The target was an acylphosphatase-like domain-containing protein from Niabella, and the binder was a helical minibinder of 81 residues.

Target sequence: MITIEISIKGAPVHAAILEQLEQKARELSITGTLTRNSDGTSVLLSSGTEADVTNYVNWFENLSRQQGFRPEVKNIAFKAFYKFSVS

Starting binder: NANFTKEELEFVLSFLEDNVQEGQISPSDARKVMRRLFKDAEKAKEFLEIARQLSQLKPSDERAMARVMRRYRRLMPELLQ

Predicted structure:
Amino acid sequence: MITIEISIKGAPVHAAILEQLEQKARELSITGTLTRNSDGTSVLLSSGTEADVTNYVNWFENLSRQQGFRPEVKNIAFKAFYKFSVS
Amino acid sequence: NANFTKEELEFVLSFLEDNVQEGQISPSDARKVMRRLFKDAEKAKEFLEIARQLSQLKPSDERAMARVMRRYRRLMPELLQ
Repeated sequence: MITIEISIKGAPVHAAILEQLEQKARELSITGTLTRNSDGTSVLLSSGTEADVTNYVNWFENLSRQQGFRPEVKNIAFKAFYKFSVS
Repeated sequence: NANFTKEELEFVLSFLEDNVQEGQISPSDARKVMRRLFKDAEKAKEFLEIARQLSQLKPSDERAMARVMRRYRRLMPELLQ
């Protein structure tokens, strides 16, 4: 089990993208949070098996290229979340 | 409360406070969870076991962590009903 932190810059995360993030997290058994900051940046925390989180991050990096996001990926200490939440 | 020692109660409260700070649950939800745990000794025991395992298991032990996470993901919605 690992946790990856992605700092999302360049563009805000719109409602349609939030839905894609939640749906893909369900598909890959990802738990965590998406926090949208007042400065227009967002932080995505993704927890799960190494394989599942790697697949989720790779998928998100492809989405980011399409959307113009500038993701910054960082390994952090594992955090257990019981669901995927948007705050 | 009869379902927890003082030390166990302090641990469970700290665990739930971390969930609130992370944005997983509201303060109101944390109070609801605690009320359910005070009323249901079997769920209190299960929740305490899950919380201890999440703090003690190595994250690299993916098989054991996956089992604990499955129990956690099932139990939390039940406590929040």

The site consisted mostly of target loops: Met1, the stretch from Phe78 to Lys83, and Thr49, with Thr31 on a strand and Glu50 in a helix. The binder met it mainly with helix 4 and the region around the end of helix 1. Nothing was measured in a laboratory: all structures and outcomes here were computed.

## Trial 1: P59W, A66M, L80Y

With P59W, A66M and L80Y, the binder was predicted to be far inferior to the running best, the starting design. Its loop residue Pro59 had packed against target Met1 and Phe78 and shared a backbone hydrogen bond with Met1. In helix 4, Ala66 had only grazed Met1, and Leu80 target Tyr82. The variant had no reliable pose, so crowding by the larger side chains was only a possible explanation.

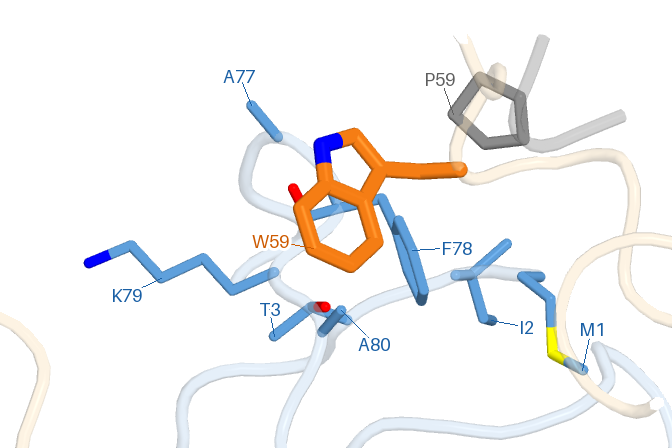
P59W laid onto the earlier pose near target Met1 and Phe78, with the old side chain gray, the new one orange and target residues blue. Dashes in these pictures mark polar contacts in a single prediction; the discussion ignores those that don't recur across predictions.

## Trial 2: M69K, L80F

Predicted binding by the M69K, L80F variant trailed far behind that of the running best. Binder Met69, in helix 4, had rested on target Ala80, and lysine may have brought an unwelcome charge to that nonpolar contact. The variant could not be placed with confidence, and phenylalanine near target Tyr82 might also have contributed.

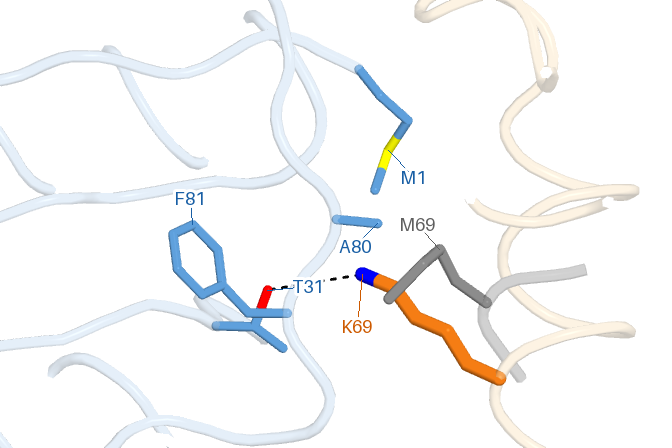
M69K near target Met1, Thr31, Ala80 and Phe81.

## Trial 3: E62Y, R73A, L80F

E62Y, R73A and L80F against the running best gave a large predicted advantage to the running best. In helix 4, binder Glu62 had hydrogen-bonded to the backbone of target Met1 and Glu50, while Arg73 lay against Thr31 and Tyr82. No dependable pose emerged. Tyrosine lacks glutamate's carboxylate and alanine lacks arginine's reach, but neither effect could be separated from L80F.

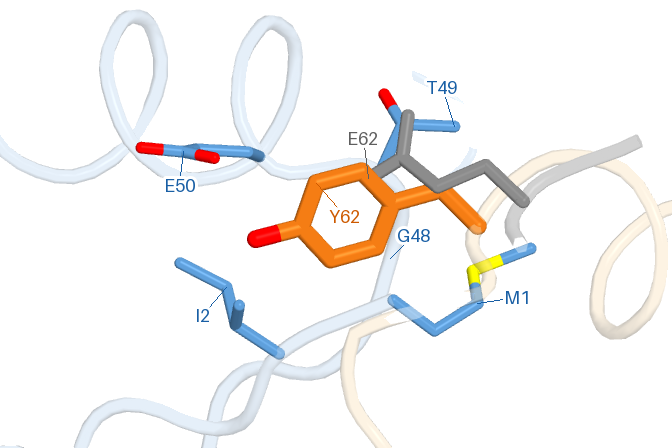
E62Y laid onto the earlier pose near target Met1, Thr49 and Glu50.

## Trial 4: E22A, M69N, R73Y

Introducing E22A, M69N and R73Y brought a steep decline in predicted binding and left the pose uncertain. Binder Glu22, in helix 1, had packed against target Phe81. Shortening it and Met69 plausibly removed packing surface, while a rigid tyrosine may have fitted poorly where flexible Arg73 had met target Thr31 and Tyr82.

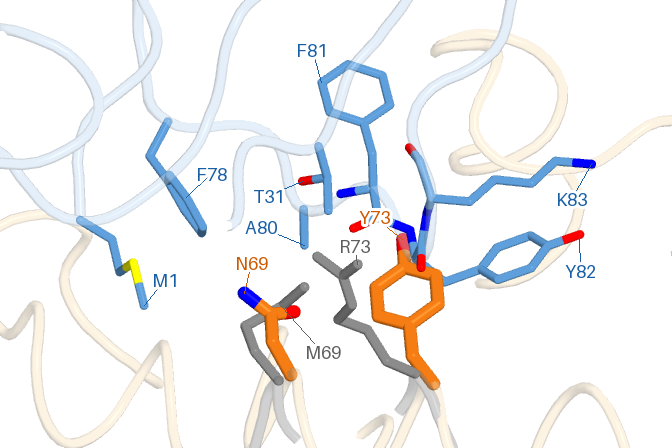
R73Y and M69N laid onto the earlier pose near target Thr31, Ala80 and Tyr82.

## Trial 5: Q24M, M65Q

Q24M and M65Q made a binder predicted to be superior to the running best. The binder's loop residue Gln24 had packed on target Phe81 and Tyr82 and hydrogen-bonded to Ser85 and the Tyr82 backbone. Met24 instead lay along Lys79, Ala80 and Phe81, a surface that plausibly suited its flexible, nonpolar chain. In helix 4, Gln65 kept methionine's contact with target Met1 and added a hydrogen bond to its backbone, but lost Phe78.

Elsewhere, binder Glu22 gained a backbone hydrogen bond with Lys79, Asp29 hydrogen-bonded to Tyr82 and Met69 reached Met1, while Pro59 lost its contacts. Both substitutions were carried forward, though neither could be credited alone.

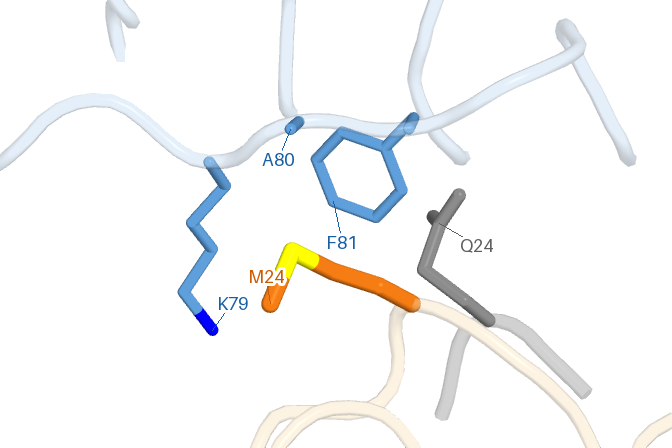
Q24M near target Lys79, Ala80 and Phe81, with the old binder laid onto the new pose.

## Trial 6: L54I, M69Q, R73M

Modelled binding by the L54I, M69Q, R73M variant trailed that of the running best. In binder helix 3, Ile54 touched target Ala80 as leucine had. Gln69 gave up Ala80 but hydrogen-bonded to Thr31 and the Phe81 backbone. Met73 still packed on Thr31 and Tyr82, without arginine's hydrogen bond to the Ser29 backbone. Binder Glu22 also lost its backbone bond to Lys79, and Met24 left Lys79 and Ala80. The new contacts apparently did not repay these losses.

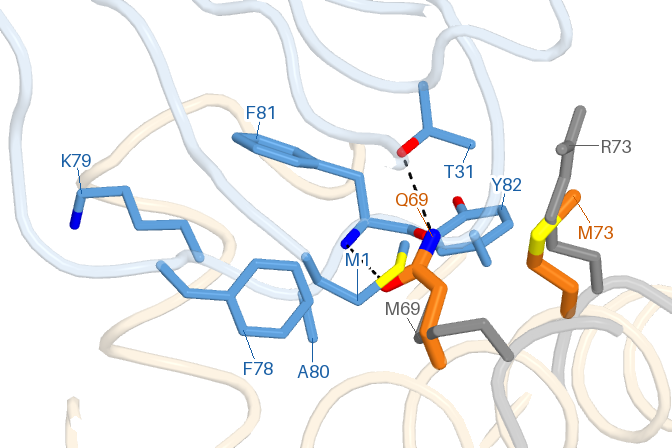
M69Q and R73M near target Thr31, Ala80, Phe81 and Tyr82.

## Trial 7: E22N, M69N

E22N and M69N against the running best left a wide predicted advantage with the running best, and no trustworthy pose. Binder Glu22 had formed a salt bridge with target Lys79, which neutral asparagine cannot do. Met69 had spanned target Met1, Phe78 and Ala80, a nonpolar patch probably ill suited to a short amide. Either change could have been responsible.

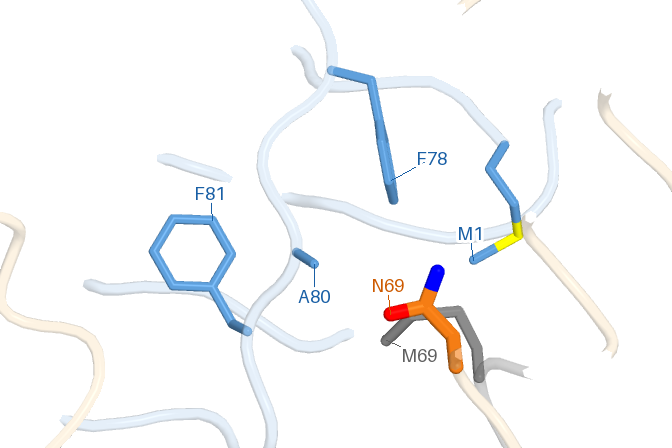
M69N near target Met1, Phe78, Ala80 and Phe81.

## Trial 8: L54N

Introducing L54N alone produced a large drop in predicted binding, with no convincing placement on the target. Binder Leu54 had packed against target Ala80, and isoleucine had preserved that contact in trial 6. The position therefore seemed to need a nonpolar side chain, whether to meet the target or to support the binder's own fold.

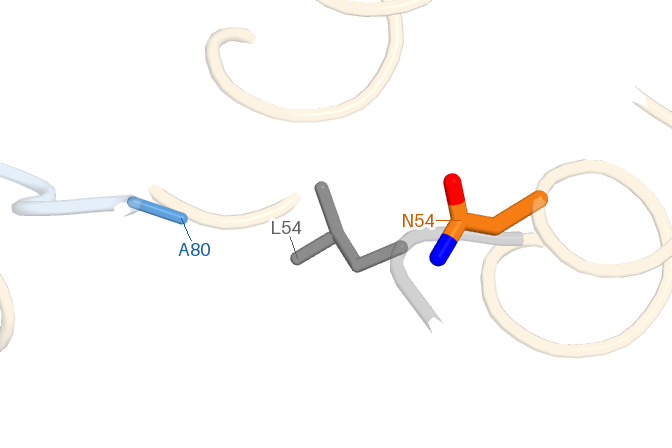
L54N laid onto the earlier pose near target Ala80.

## Trial 9: E22Y, L54Y

E22Y and L54Y were expected to make the binder far inferior to the running best. Tyrosine could not keep binder Glu22's salt bridge to target Lys79, and a second ring may have been too bulky where Leu54 had met target Ala80. Without a settled pose, both explanations remained tentative.

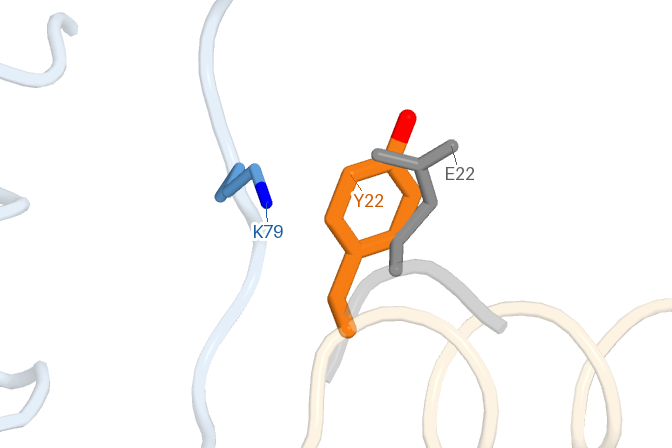
E22Y laid onto the earlier pose near target Lys79.

## Trial 10: D29L, M76F

Computed binding by the D29L, M76F variant fell well short of the running best, and its position was unresolved. Binder Asp29, in helix 2, had hydrogen-bonded to target Tyr82 and formed a salt bridge with Lys83, neither of which a leucine side chain can do. Met76, in helix 4, had packed on Tyr82, where a stiffer phenylalanine may have fitted less well.

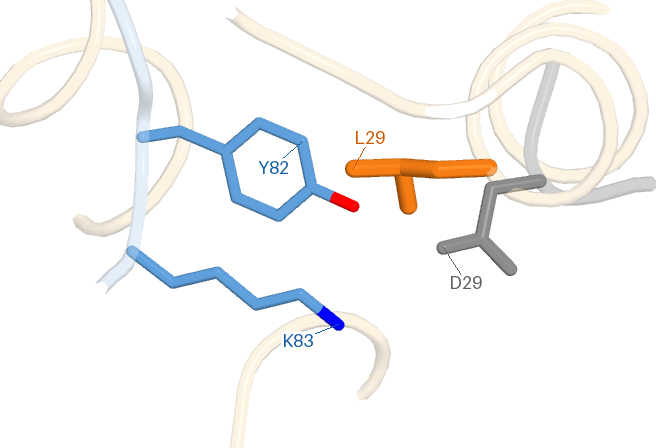
D29L laid onto the earlier pose near target Tyr82 and Lys83.

## Trial 11: L54I, E62D

L54I and E62D against the running best gave the running best a large predicted lead, with no credible pose for the variant. Since Ile54 had been compatible with a pose in trial 6, suspicion fell on E62D, without proof. Aspartate kept the charge but may have been too short to reach target Thr49 and the Glu50 backbone as binder Glu62 had.

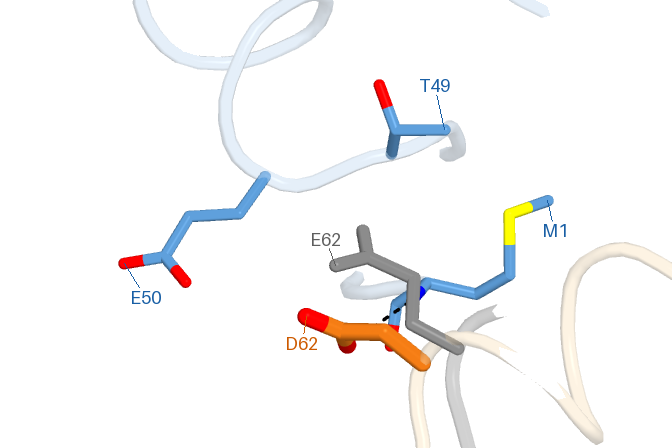
E62D near target Met1, Thr49 and Glu50.

## Trial 12: D29E

Introducing D29E yielded an improvement in predicted binding. Binder Glu29 kept aspartate's hydrogen bond to target Tyr82 and its salt bridge with Lys83, and now also packed against Tyr82. The extra methylene group probably added contact surface while preserving the polar pairings. Binder Glu62 gained packing on target Met1 as well. D29E joined the running best.

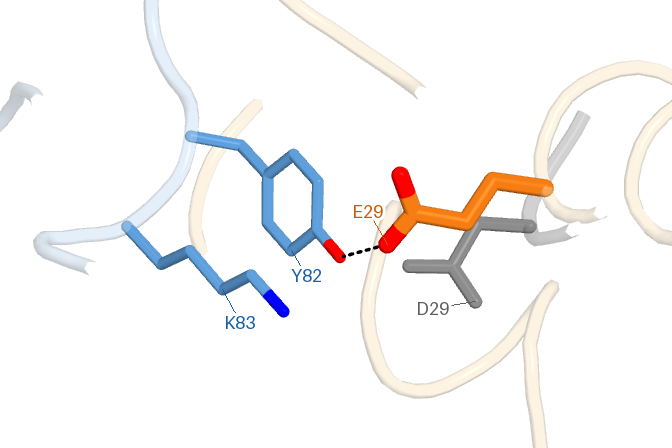
D29E near target Tyr82 and Lys83.

## Trial 13: Q65M, M76L

With Q65M and M76L, the binder was modelled as far inferior to the running best and had no reliable pose. Methionine could not supply binder Gln65's side-chain hydrogen bond to the target Met1 backbone. Leucine, shorter and branched, may have been unable to lie against target Tyr82 as Met76 had.

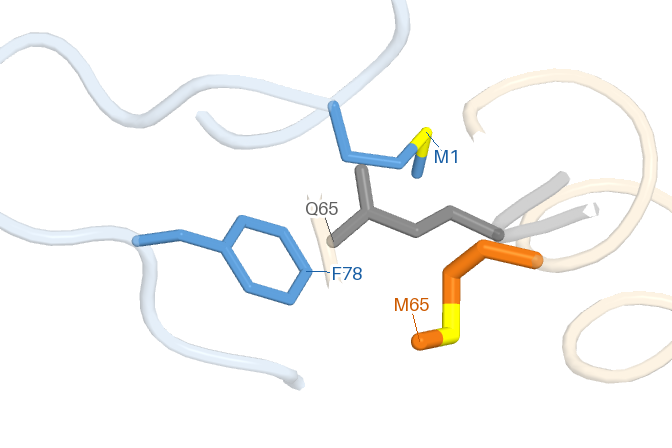
Q65M near target Met1 and Phe78.

## Trial 14: T5S, S26T, Q65M

Predicted binding by the T5S, S26T, Q65M variant surpassed that of the running best. Binder loop positions 5 and 26 made no lasting target contact before or after. Met65 traded the hydrogen bond for nonpolar packing on both target Met1 and Phe78. Binder Pro59 packed on that pair again, while Met69 lost Phe78.

All three substitutions were carried forward. Q65M offered the most visible explanation, but indirect effects from the loops could not be excluded. Its presence here also made M76L the likelier cause of the decline in trial 13.

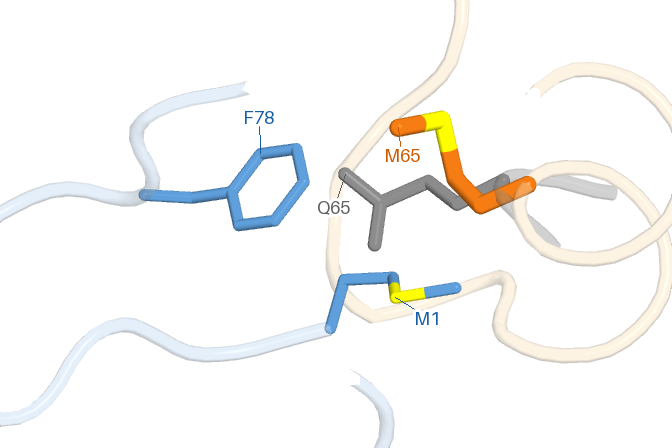
Q65M beside target Met1 and Phe78.

## Trial 15: E22D, E29M

E22D and E29M against the running best gave a large predicted advantage to the running best. Binder Asp22 kept the salt bridge to target Lys79 and packed on Lys79 and Phe81, but its backbone hydrogen bond moved to Thr33. Met29 merely brushed target Tyr82, losing glutamate's hydrogen bond and the Lys83 salt bridge. Binder Met24 shifted from Lys79 and Ala80 toward Tyr82 and Ser85. Both the missing acid at position 29 and this rearrangement may have mattered.

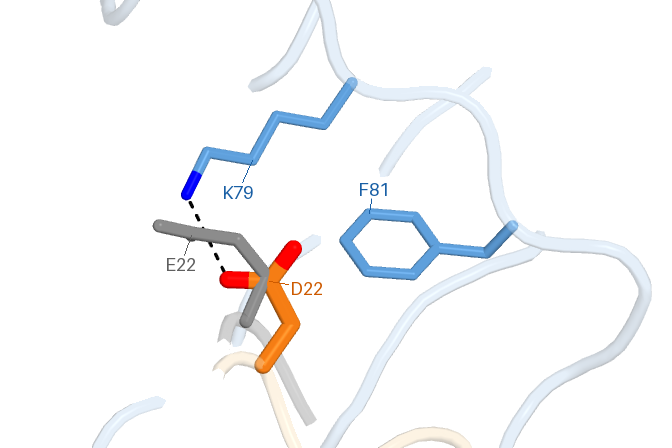
E22D near target Lys79 and Phe81, with the old binder laid onto the new pose.

## Trial 16: E29M, E62F, M65W

Introducing E29M, E62F and M65W caused a sharp fall in predicted binding and left no clear pose. Binder Glu62 had sat close to the like-charged target Glu50, but phenylalanine removed its hydrogen bonding capacity along with that charge. Position 29 again lost its acid, and tryptophan may have crowded target Met1 and Phe78 where Met65 had fitted.

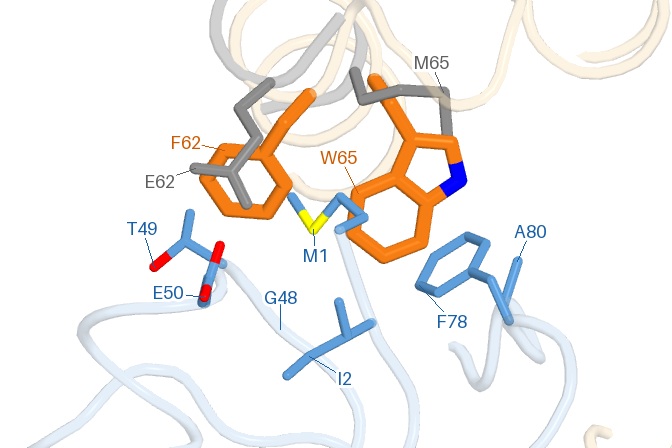
E62F and M65W laid onto the earlier pose near target Met1, Glu50 and Phe78.

## What this target wants from a binder

The overall best came from trial 14. It had a confidently modelled interface and was predicted to bind far better than the start. It carried T5S, Q24M, S26T and D29E, with position 65 back at methionine.

Final binder: NANFSKEELEFVLSFLEDNVQEGMITPSEARKVMRRLFKDAEKAKEFLEIARQLSQLKPSDERAMARVMRRYRRLMPELLQ

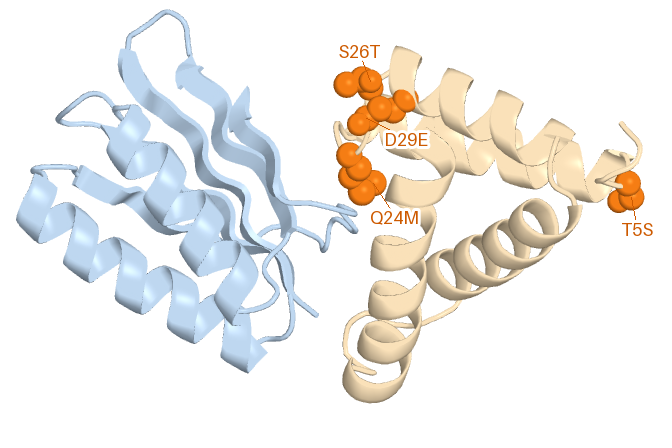
The final complex, with the target pale blue, the binder pale orange and side chains that differ from the start as orange spheres.

The predictions favored flexible, nonpolar packing on the target's loops. Binder Met24 covered target Lys79 to Phe81, Pro59 and Met65 met Met1 and Phe78, and Met69 touched Met1 and Ala80. Glutamine at position 65 also appeared in an improved design. Target Tyr82 was surrounded by binder Ile25, Glu29, Tyr72, Arg73, Met76 and Leu80.

They also favored polar side chains with enough reach: binder Glu22 for target Lys79, Glu29 for Tyr82 and Lys83, Glu62 for the Met1 and Glu50 backbone, and Arg73 for the Ser29 backbone.

Only two lessons rested on single substitutions: glutamate was preferred to aspartate at binder position 29, and leucine to asparagine at 54. The combined trials argued, less firmly, against removing or shortening the interface glutamates, making position 69 polar, replacing Met76 or Arg73, and adding aromatic bulk at existing contacts.